# Fitting a nanobody to a mixed surface on an MmcQ/YjbR protein

A surface that mixes charged and greasy side chains poses an awkward chemical problem. Covering the greasy parts releases water and usually helps binding, but covering a charge is costly unless a polar partner replaces the lost water. A nanobody meets such a mixture on this target, a bacterial DNA-binding protein of the MmcQ/YjbR family.

The target sequence: MPDQDAHLERLRAICLALPGATEGGGVGNPSFRVRDKIFAMRHDRHAEQWSVWCKAPAGAQRTLVDADPVRYFVPPYVGVHGWIGISLEVDPDWDFAAELIEQSYRMTAPRTLIARMEDGNDR

The starting nanobody: EVQLVESGGGLVQPGGSLRLSCAASGFTFSRQYMHWVRQAPGKGLEWIGRINYRGRTRYAPSLKSLVTISRDNSKNTLYLQMNSLRAEDTATYYCVRSLFVLLLPGVEHWGQGTTVTVSS

In silico complex, binder last:
């Protein structure tokens, strides 16, 4: 069984390294925000089957789900807006998940914070 | 306008090495995912790998030990180093710009390609 506390700590490490990122949300369902806009959250898909939800560009949701429906799914509520769900019920490919999360951040954050990342100033 | 121009192709002996270059213009190169893709004669497209704007790479598992992708943002140039070449590596090699970590139809730009022939 995947260690959900370890998964959450890995997710925090990825999200909070991004410039201006903060953690919010309720107990057990943390969200990660930049300028008060959510770019990633950990969520219960069905009956405590944990997942990460984040934004994705047009076409990416279908591409990911078609390629690996065990790991990727259309999340409720925000899925109609193209968000992707990443299952935490199997060990995720954290390097790839980090790329997806960073892309969601780039779709959410103001340009000045994105420029800090791209100029080599740290996250 | 976006332009991608591959170079460095040619004839190479089996077991040899080759470095391909891709000169980019018309976009902010330092902010883009860049990919290498190849197409052997009469075959479909095969993804080789990608490099993100920070230099982090990912490769097709079958090619991981044989290729290296790098970028020089000061020269707007993408590179593909290939080692231990075999006849099956004969292909046209394309440089591709993408707005996403994966290649997506309709949001990528392709160069014209450079041909690599591994000698008979």
């Amino acid at each position: 069984m995947p260690d959900q506390d370890a998964h959450l700590e890995r997710l925090r490490a990825i999200c909070l390294a991004l410039p201006g990122a903060t953690e919010g949300g309720g107990v057990g369902n943390p969200s990660f925000r930049v300028r008060d806009k959510i770019f990633a959250m950990r969520h219960d898909r069905h009956a405590e089957q944990w997942s990460v939800w984040c934004k994705a560009p047009a076409g990416a949701q279908r591409t990911l789900v078609d390629a690996d429906p065990v790991r990727y799914f259309v999340p409720p509520y925000v899925g109609v807006h193209g968000w992707i769900g990443i299952s935490l019920e199997v060990d995720p490919d954290w390097d790839f998940a980090a790329e997806l999360i960073e892309q969601s951040y780039r779709m959410t954050a103001p340009r000045t914070l994105i420029a800090r990342m791209e100029d080599g100033n740290d996250r | 306008e976006v332009q991608l121009v591959e170079s460095g192709g040619g004839l190479v002996q089996p077991g040899g090495s080759l470095r391909l270059s891709c000169a980019a213009s018309g976009f902010t190169f330092s902010r883009q995912y860049m990919h290498w893709v190849r197409q052997a004669p009469g075959k479909g497209l095969e993804w080789i790998g990608r490099i993100n704007y920070r230099g982090r790479t990912r490769y097709a598992p079958s090619l991981k030990s044989l290729v290296t992708i790098s970028r020089d943002n000061s020269k707007n140039t993408l590179y593909l180093q290939m080692n231990s070449l075999r006849a099956e590596d004969t292909a046209t090699y394309y440089c591709v710009r993408s707005l996403f970590v994966l290649l997506l139809p309709g949001v990528e730009h392709w160069g014209q390609g450079t041909t690599v022939t591994v000698s008979s």

All structures and outcomes here are model predictions, and experiments might show something different. Residues are numbered sequentially along each chain, with no antibody numbering scheme. Each mutant is made from the best design so far and compared with it.

## The three binding loops

The first mutant is R54K+V101L, which changes CDR2 and CDR3. The starting nanobody has no reliable placement on the target, so neither its Arg54 nor its Val101 has an identifiable partner. The pair scores below the start and is dropped. The mutant cannot be placed either, leaving no structural explanation.

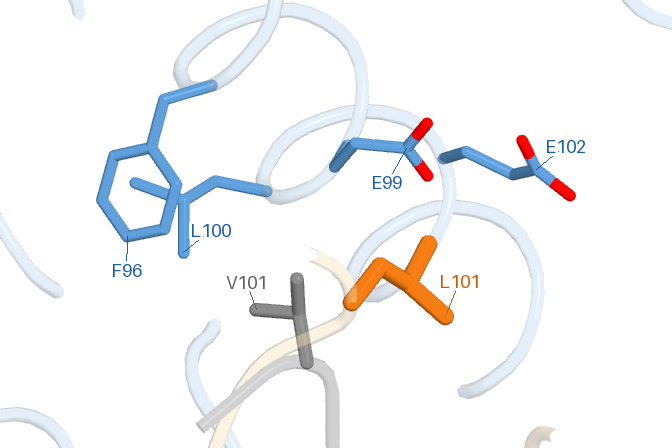
V101L, with the old side chain in gray, the new one in orange, and target Phe96, Glu99, Leu100 and Glu102 in blue. Each close-up shows one of several predicted models, with close polar atoms joined by dashes; the text goes by what most predictions agree on, which may be fewer bonds.

Y53R replaces an aromatic CDR2 residue, whose contacts are likewise unknown, with a long cation. Predicted affinity is lower. The pose remains uncertain, so there is no telling whether the charge finds a partner.

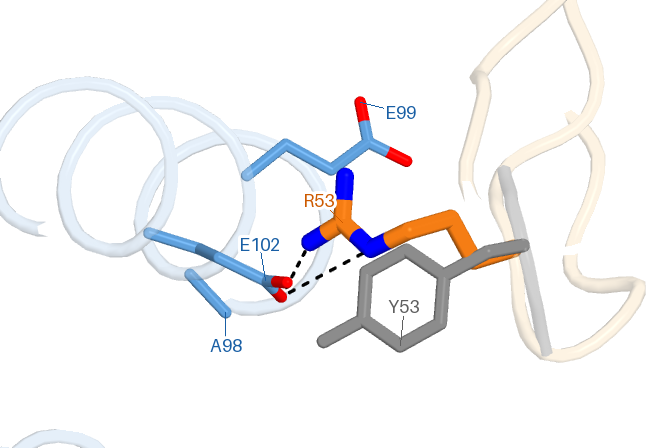
Y53R, with the old binder laid onto the new pose, near target Ala98, Glu99 and Glu102.

R50G+N52P exchanges two polar CDR2 residues, neither with defined contacts, for flexible glycine and rigid proline. The calculation sees essentially no difference, and the start is retained. With both designs unplaced, this tie says little about what the positions tolerate.

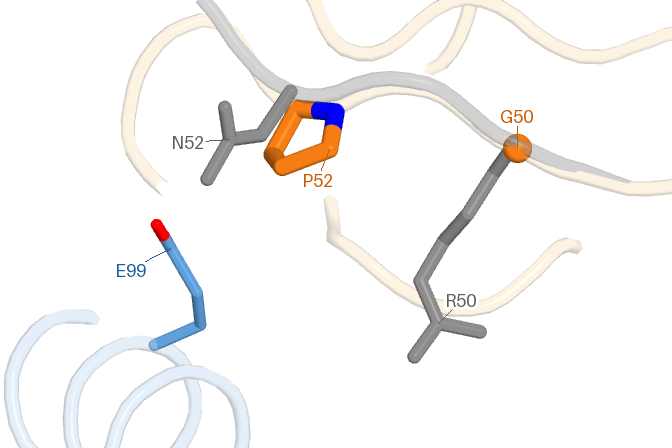
R50G+N52P, with the old binder laid onto the new pose, near target Glu99.

In CDR1, R31Y+Y33Q removes a charge at one position and a ring at another, again with no known partners. The combination is disfavored by the calculation. No dependable binding mode emerges, and the two effects cannot be separated.

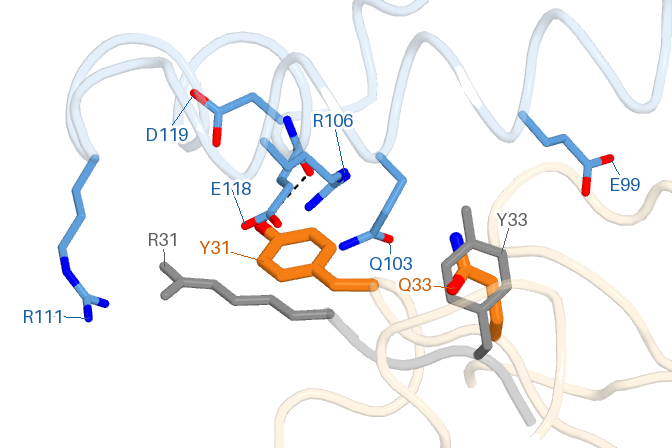
R31Y+Y33Q with target Glu99, Gln103, Arg106, Arg111, Glu118 and Asp119.

Y53K puts a different cation in place of the binder's still unplaced Tyr53. The result is a predicted loss. Lysine, like arginine, fails to settle the pose, which suggests that a positive charge here is not enough in this background.

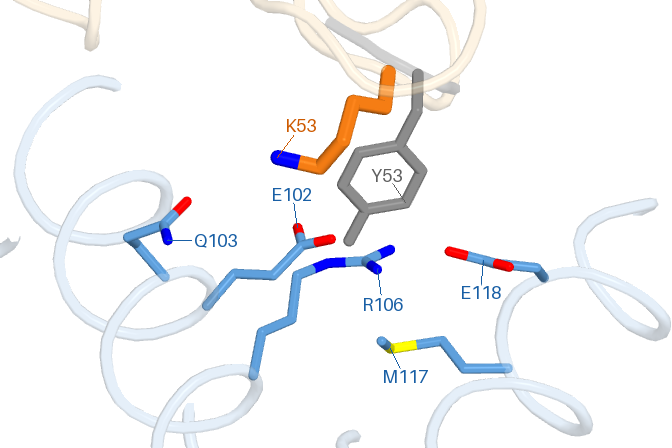
Y53K with target Glu102, Gln103, Arg106, Met117 and Glu118.

Y33Q now appears alone, swapping a tyrosine of unknown contacts for an amide. It too is inferior by the score, so the starting sequence stands. This mutation is therefore unfavorable even without R31Y, although there is no trustworthy structure to show why.

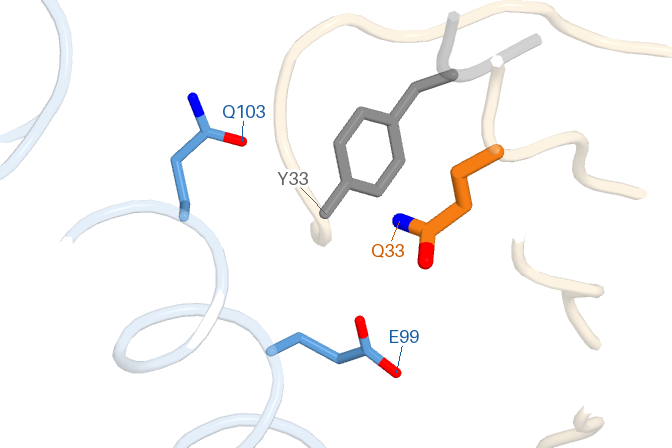
Y33Q beside target Glu99 and Gln103.

## Around target Glu118, Ala58 and Glu102

R31N+V107Q puts neutral amides in CDR1 and CDR3, where the binder's Arg31 and Val107 have no assignable contacts. Predicted affinity is higher, and this becomes the best design so far.

The nanobody now has a credible pose. Its Asn31 rests against target Glu118, while its Gln107 hydrogen bonds to the backbone of target Ala58, in a loop. A valine side chain cannot make that bond, which may be part of the benefit, but neither mutation is tested alone.

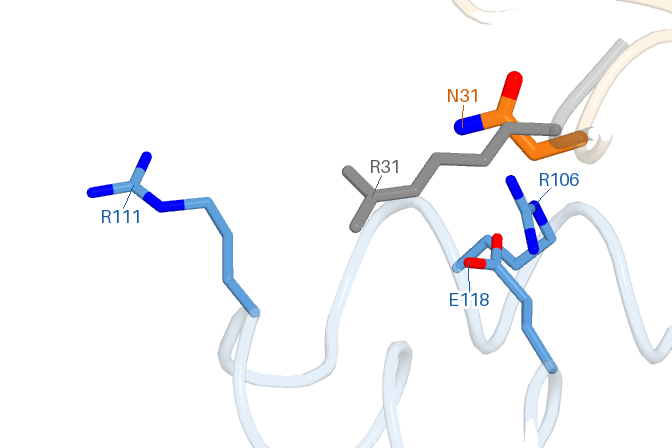
R31N with target Arg106, Arg111 and Glu118.

Next comes R54K+L99D. The binder's Arg54 forms a salt bridge with target Glu102, and its Leu99 only grazes target Gln103. The pair is favored by the calculation and carried forward.

Lys54 holds no lasting contact, and Asp99 still just brushes target Gln103. Elsewhere, binder Tyr53 gains contact with target Glu118, and binder Arg56 forms a salt bridge with target Asp95. The benefit may come from CDR2 settling differently, though either mutation could be responsible.

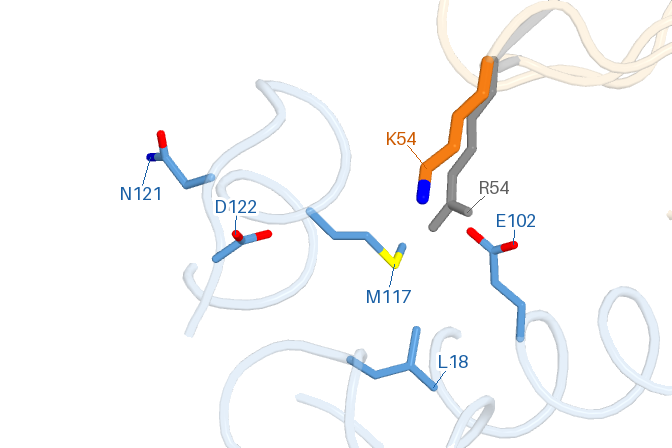
R54K with target Leu18, Glu102, Met117, Asn121 and Asp122.

N31K+Y53S alters two binder residues facing the same region. Asn31 now lightly touches target Arg106 and Glu118. Tyr53 hydrogen bonds to target Glu102 and lies against Arg106, Met117 and Glu118. The mutant scores below the best design so far and is set aside.

Lys31 only skims target Glu118, Ser53 has no stable partner, and binder Asn52 loses its packing against target Glu99. Serine is probably too short to replace the tyrosine's contacts, but the lysine may share the blame.

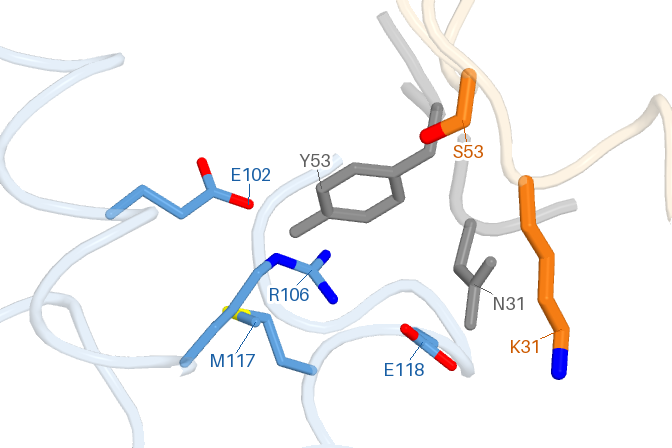
N31K+Y53S with target Glu102, Arg106, Met117 and Glu118.

## The Thr63 patch and the charged helix

L104N makes a CDR3 side chain polar with little change in size. The binder's Leu104 sits against target Ala60 and Thr63. The calculation disfavors the swap, and leucine stays.

Asn104 hydrogen bonds to target Thr63 and the Ala58 backbone, and other contacts appear, including a salt bridge from binder Arg56 to target Glu102. However, binder Tyr33 and Asn52 lose contacts with target Glu99. New hydrogen bonds must repay the cost of shedding water, and these apparently do not make up for the interactions given up.

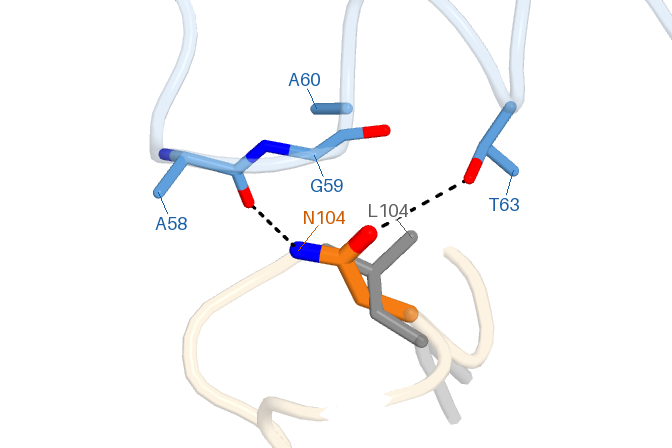
L104N with target Ala58, Gly59, Ala60 and Thr63.

Y53R returns in the current background, where Tyr53 hydrogen bonds to target Glu102 and leans on Arg106, Met117 and Glu118. This time it brings a predicted gain and is kept.

Arg53 forms a salt bridge with target Glu102, which seems to outweigh the nearby positive charge of target Arg106. Why did the same mutation fare worse at the start? Plausibly it needs an established pose, or it needs Glu102 to be released by binder Arg54. A mutation's value can depend on the sequence around it.

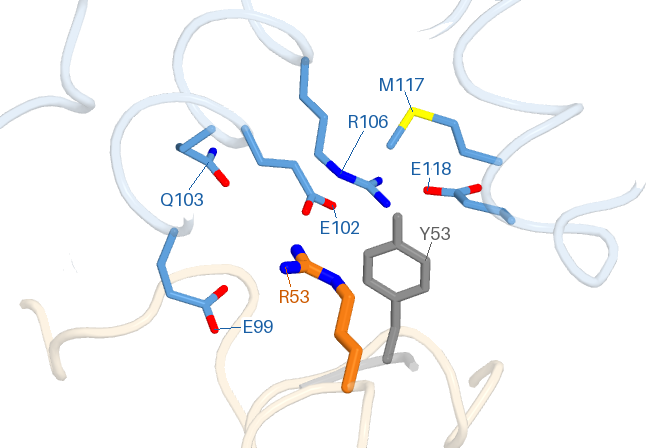
Y53R among target Glu99, Glu102, Gln103, Arg106, Met117 and Glu118.

L102I moves a branch point in CDR3, where the binder's Leu102 contacts target Leu64 and Phe96. The mutant is superior by the score and becomes the best design so far. Ile102 keeps both partners and also reaches target Thr63. Since the two side chains are isomers, a better match in shape is the likely reason.

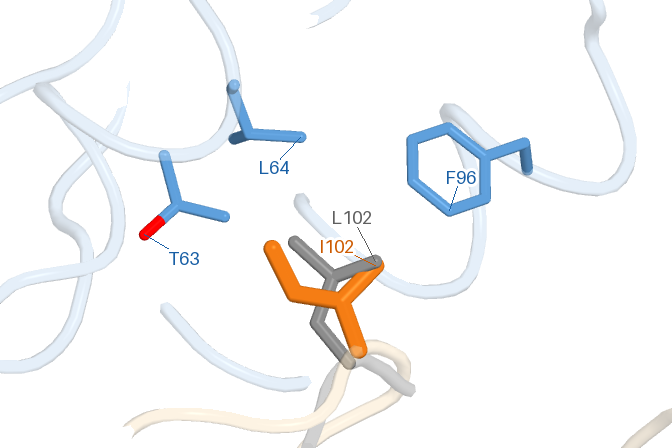
L102I with target Thr63, Leu64 and Phe96.

D99I restores a hydrophobic side chain where the binder's Asp99 makes only glancing contact with target Gln103. Predicted affinity falls, so aspartate remains. Ile99 makes the same marginal contact, and the interface does not explain the difference. Perhaps a position so little covered by the target is better left polar.

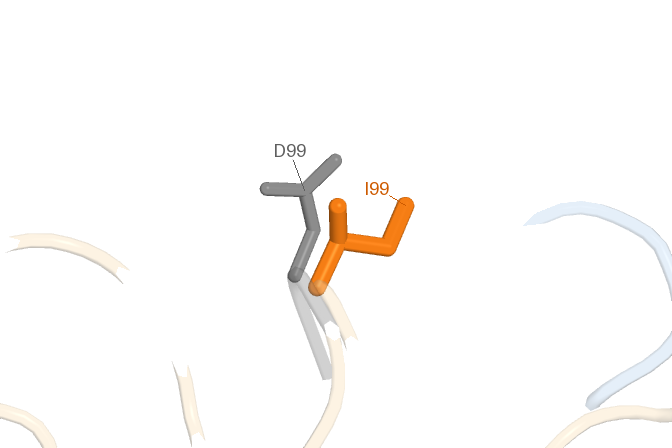
D99I, with no target residue close enough to be drawn.

R53W places a large aromatic ring where the binder's Arg53 pairs with target Glu102 and lies alongside target Arg106. The mutant scores below its parent and is not kept.

Trp53 rests on target Arg106 and Met117, and binder Asn31 gains a backbone hydrogen bond to that arginine, but the salt bridge is gone. With tyrosine also trailing arginine once the pose is established, charge pairing appears to be worth more here than aromatic surface.

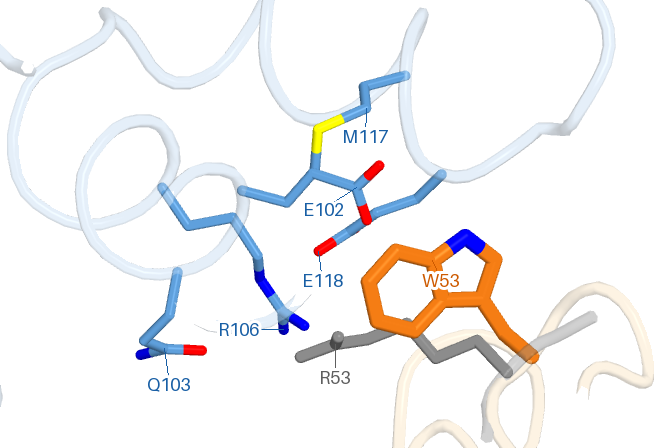
R53W with target Glu102, Gln103, Arg106, Met117 and Glu118.

## The surface at target Pro57 and Ala60

L104G removes the binder side chain that now covers target Pro57, Ala60 and Thr63. The predicted loss is large, and leucine is retained. With glycine, the nanobody can no longer be placed reliably. Leu104 probably acts as a hydrophobic anchor, and glycine may also loosen CDR3.

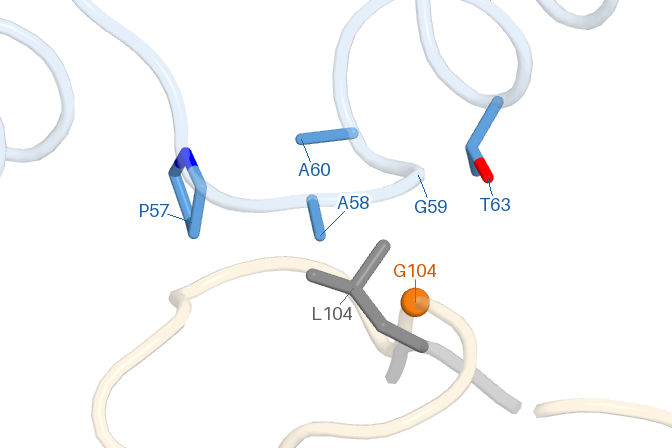
L104G with target Pro57, Ala58, Gly59, Ala60 and Thr63.

R53L+L104V replaces the binder arginine paired with target Glu102 and shortens the leucine lying on target Pro57, Ala60 and Thr63. It scores far below the best design so far, and neither mutation is adopted.

Again no dependable pose remains. Leucine cannot form a salt bridge, and valine may be too short to cover the nonpolar patch, but the loss cannot be divided between them.

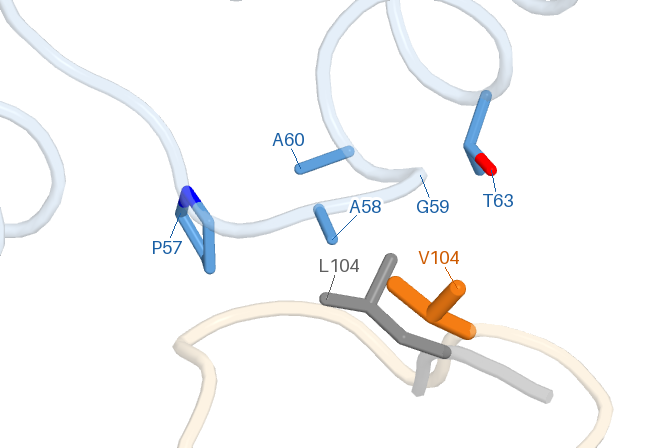
L104V with target Pro57, Ala58, Gly59, Ala60 and Thr63.

## The whole interface

The best design overall carries R31N+Y53R+R54K+L99D+L102I+V107Q. It scores far above the start, and its interface is predicted with moderate confidence.

Its sequence: EVQLVESGGGLVQPGGSLRLSCAASGFTFSNQYMHWVRQAPGKGLEWIGRINRKGRTRYAPSLKSLVTISRDNSKNTLYLQMNSLRAEDTATYYCVRSDFVILLPGQEHWGQGTTVTVSS

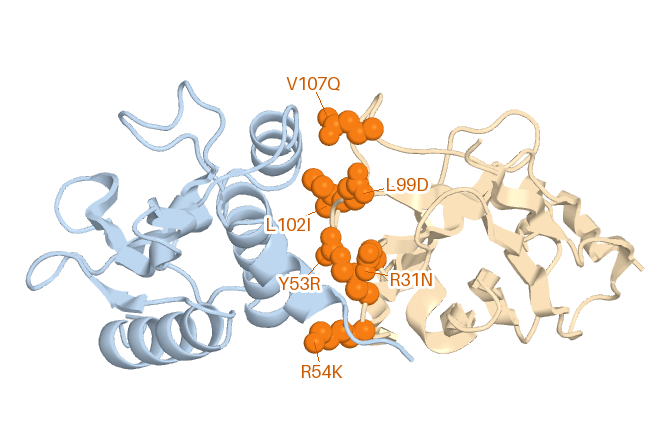
The final complex, with the target in pale blue, the binder in pale orange, and side chains that differ from the start as orange spheres.

The predictions favor a hydrophobic CDR3 over the target's nonpolar surface. Binder position 104 does best with leucine against target Pro57, Ala60 and Thr63, and position 102 prefers isoleucine to leucine against target Thr63, Leu64 and Phe96. Binder Phe100 and Val101 extend this contact, though neither is varied alone.

Around that core, the predictions favor matched polar partners. The best supported is binder Arg53 with target Glu102, which helps only in the later background. Amides at binder positions 31 and 107, introduced together, hydrogen bond to target Glu118 and the Ala58 backbone. In the final model, binder Tyr33 and Asn52 also hydrogen bond to target Glu99, binder Arg50 lies against target Phe96, and binder Arg58 pairs with target Asp93.

The calculations argue against shrinking binder position 104 or making it polar, replacing Tyr33 with glutamine, giving up the Arg53 salt bridge once it forms, and putting isoleucine in place of Asp99. They favor nonpolar side chains where the target can cover them, and polar ones where a partner or water is within reach.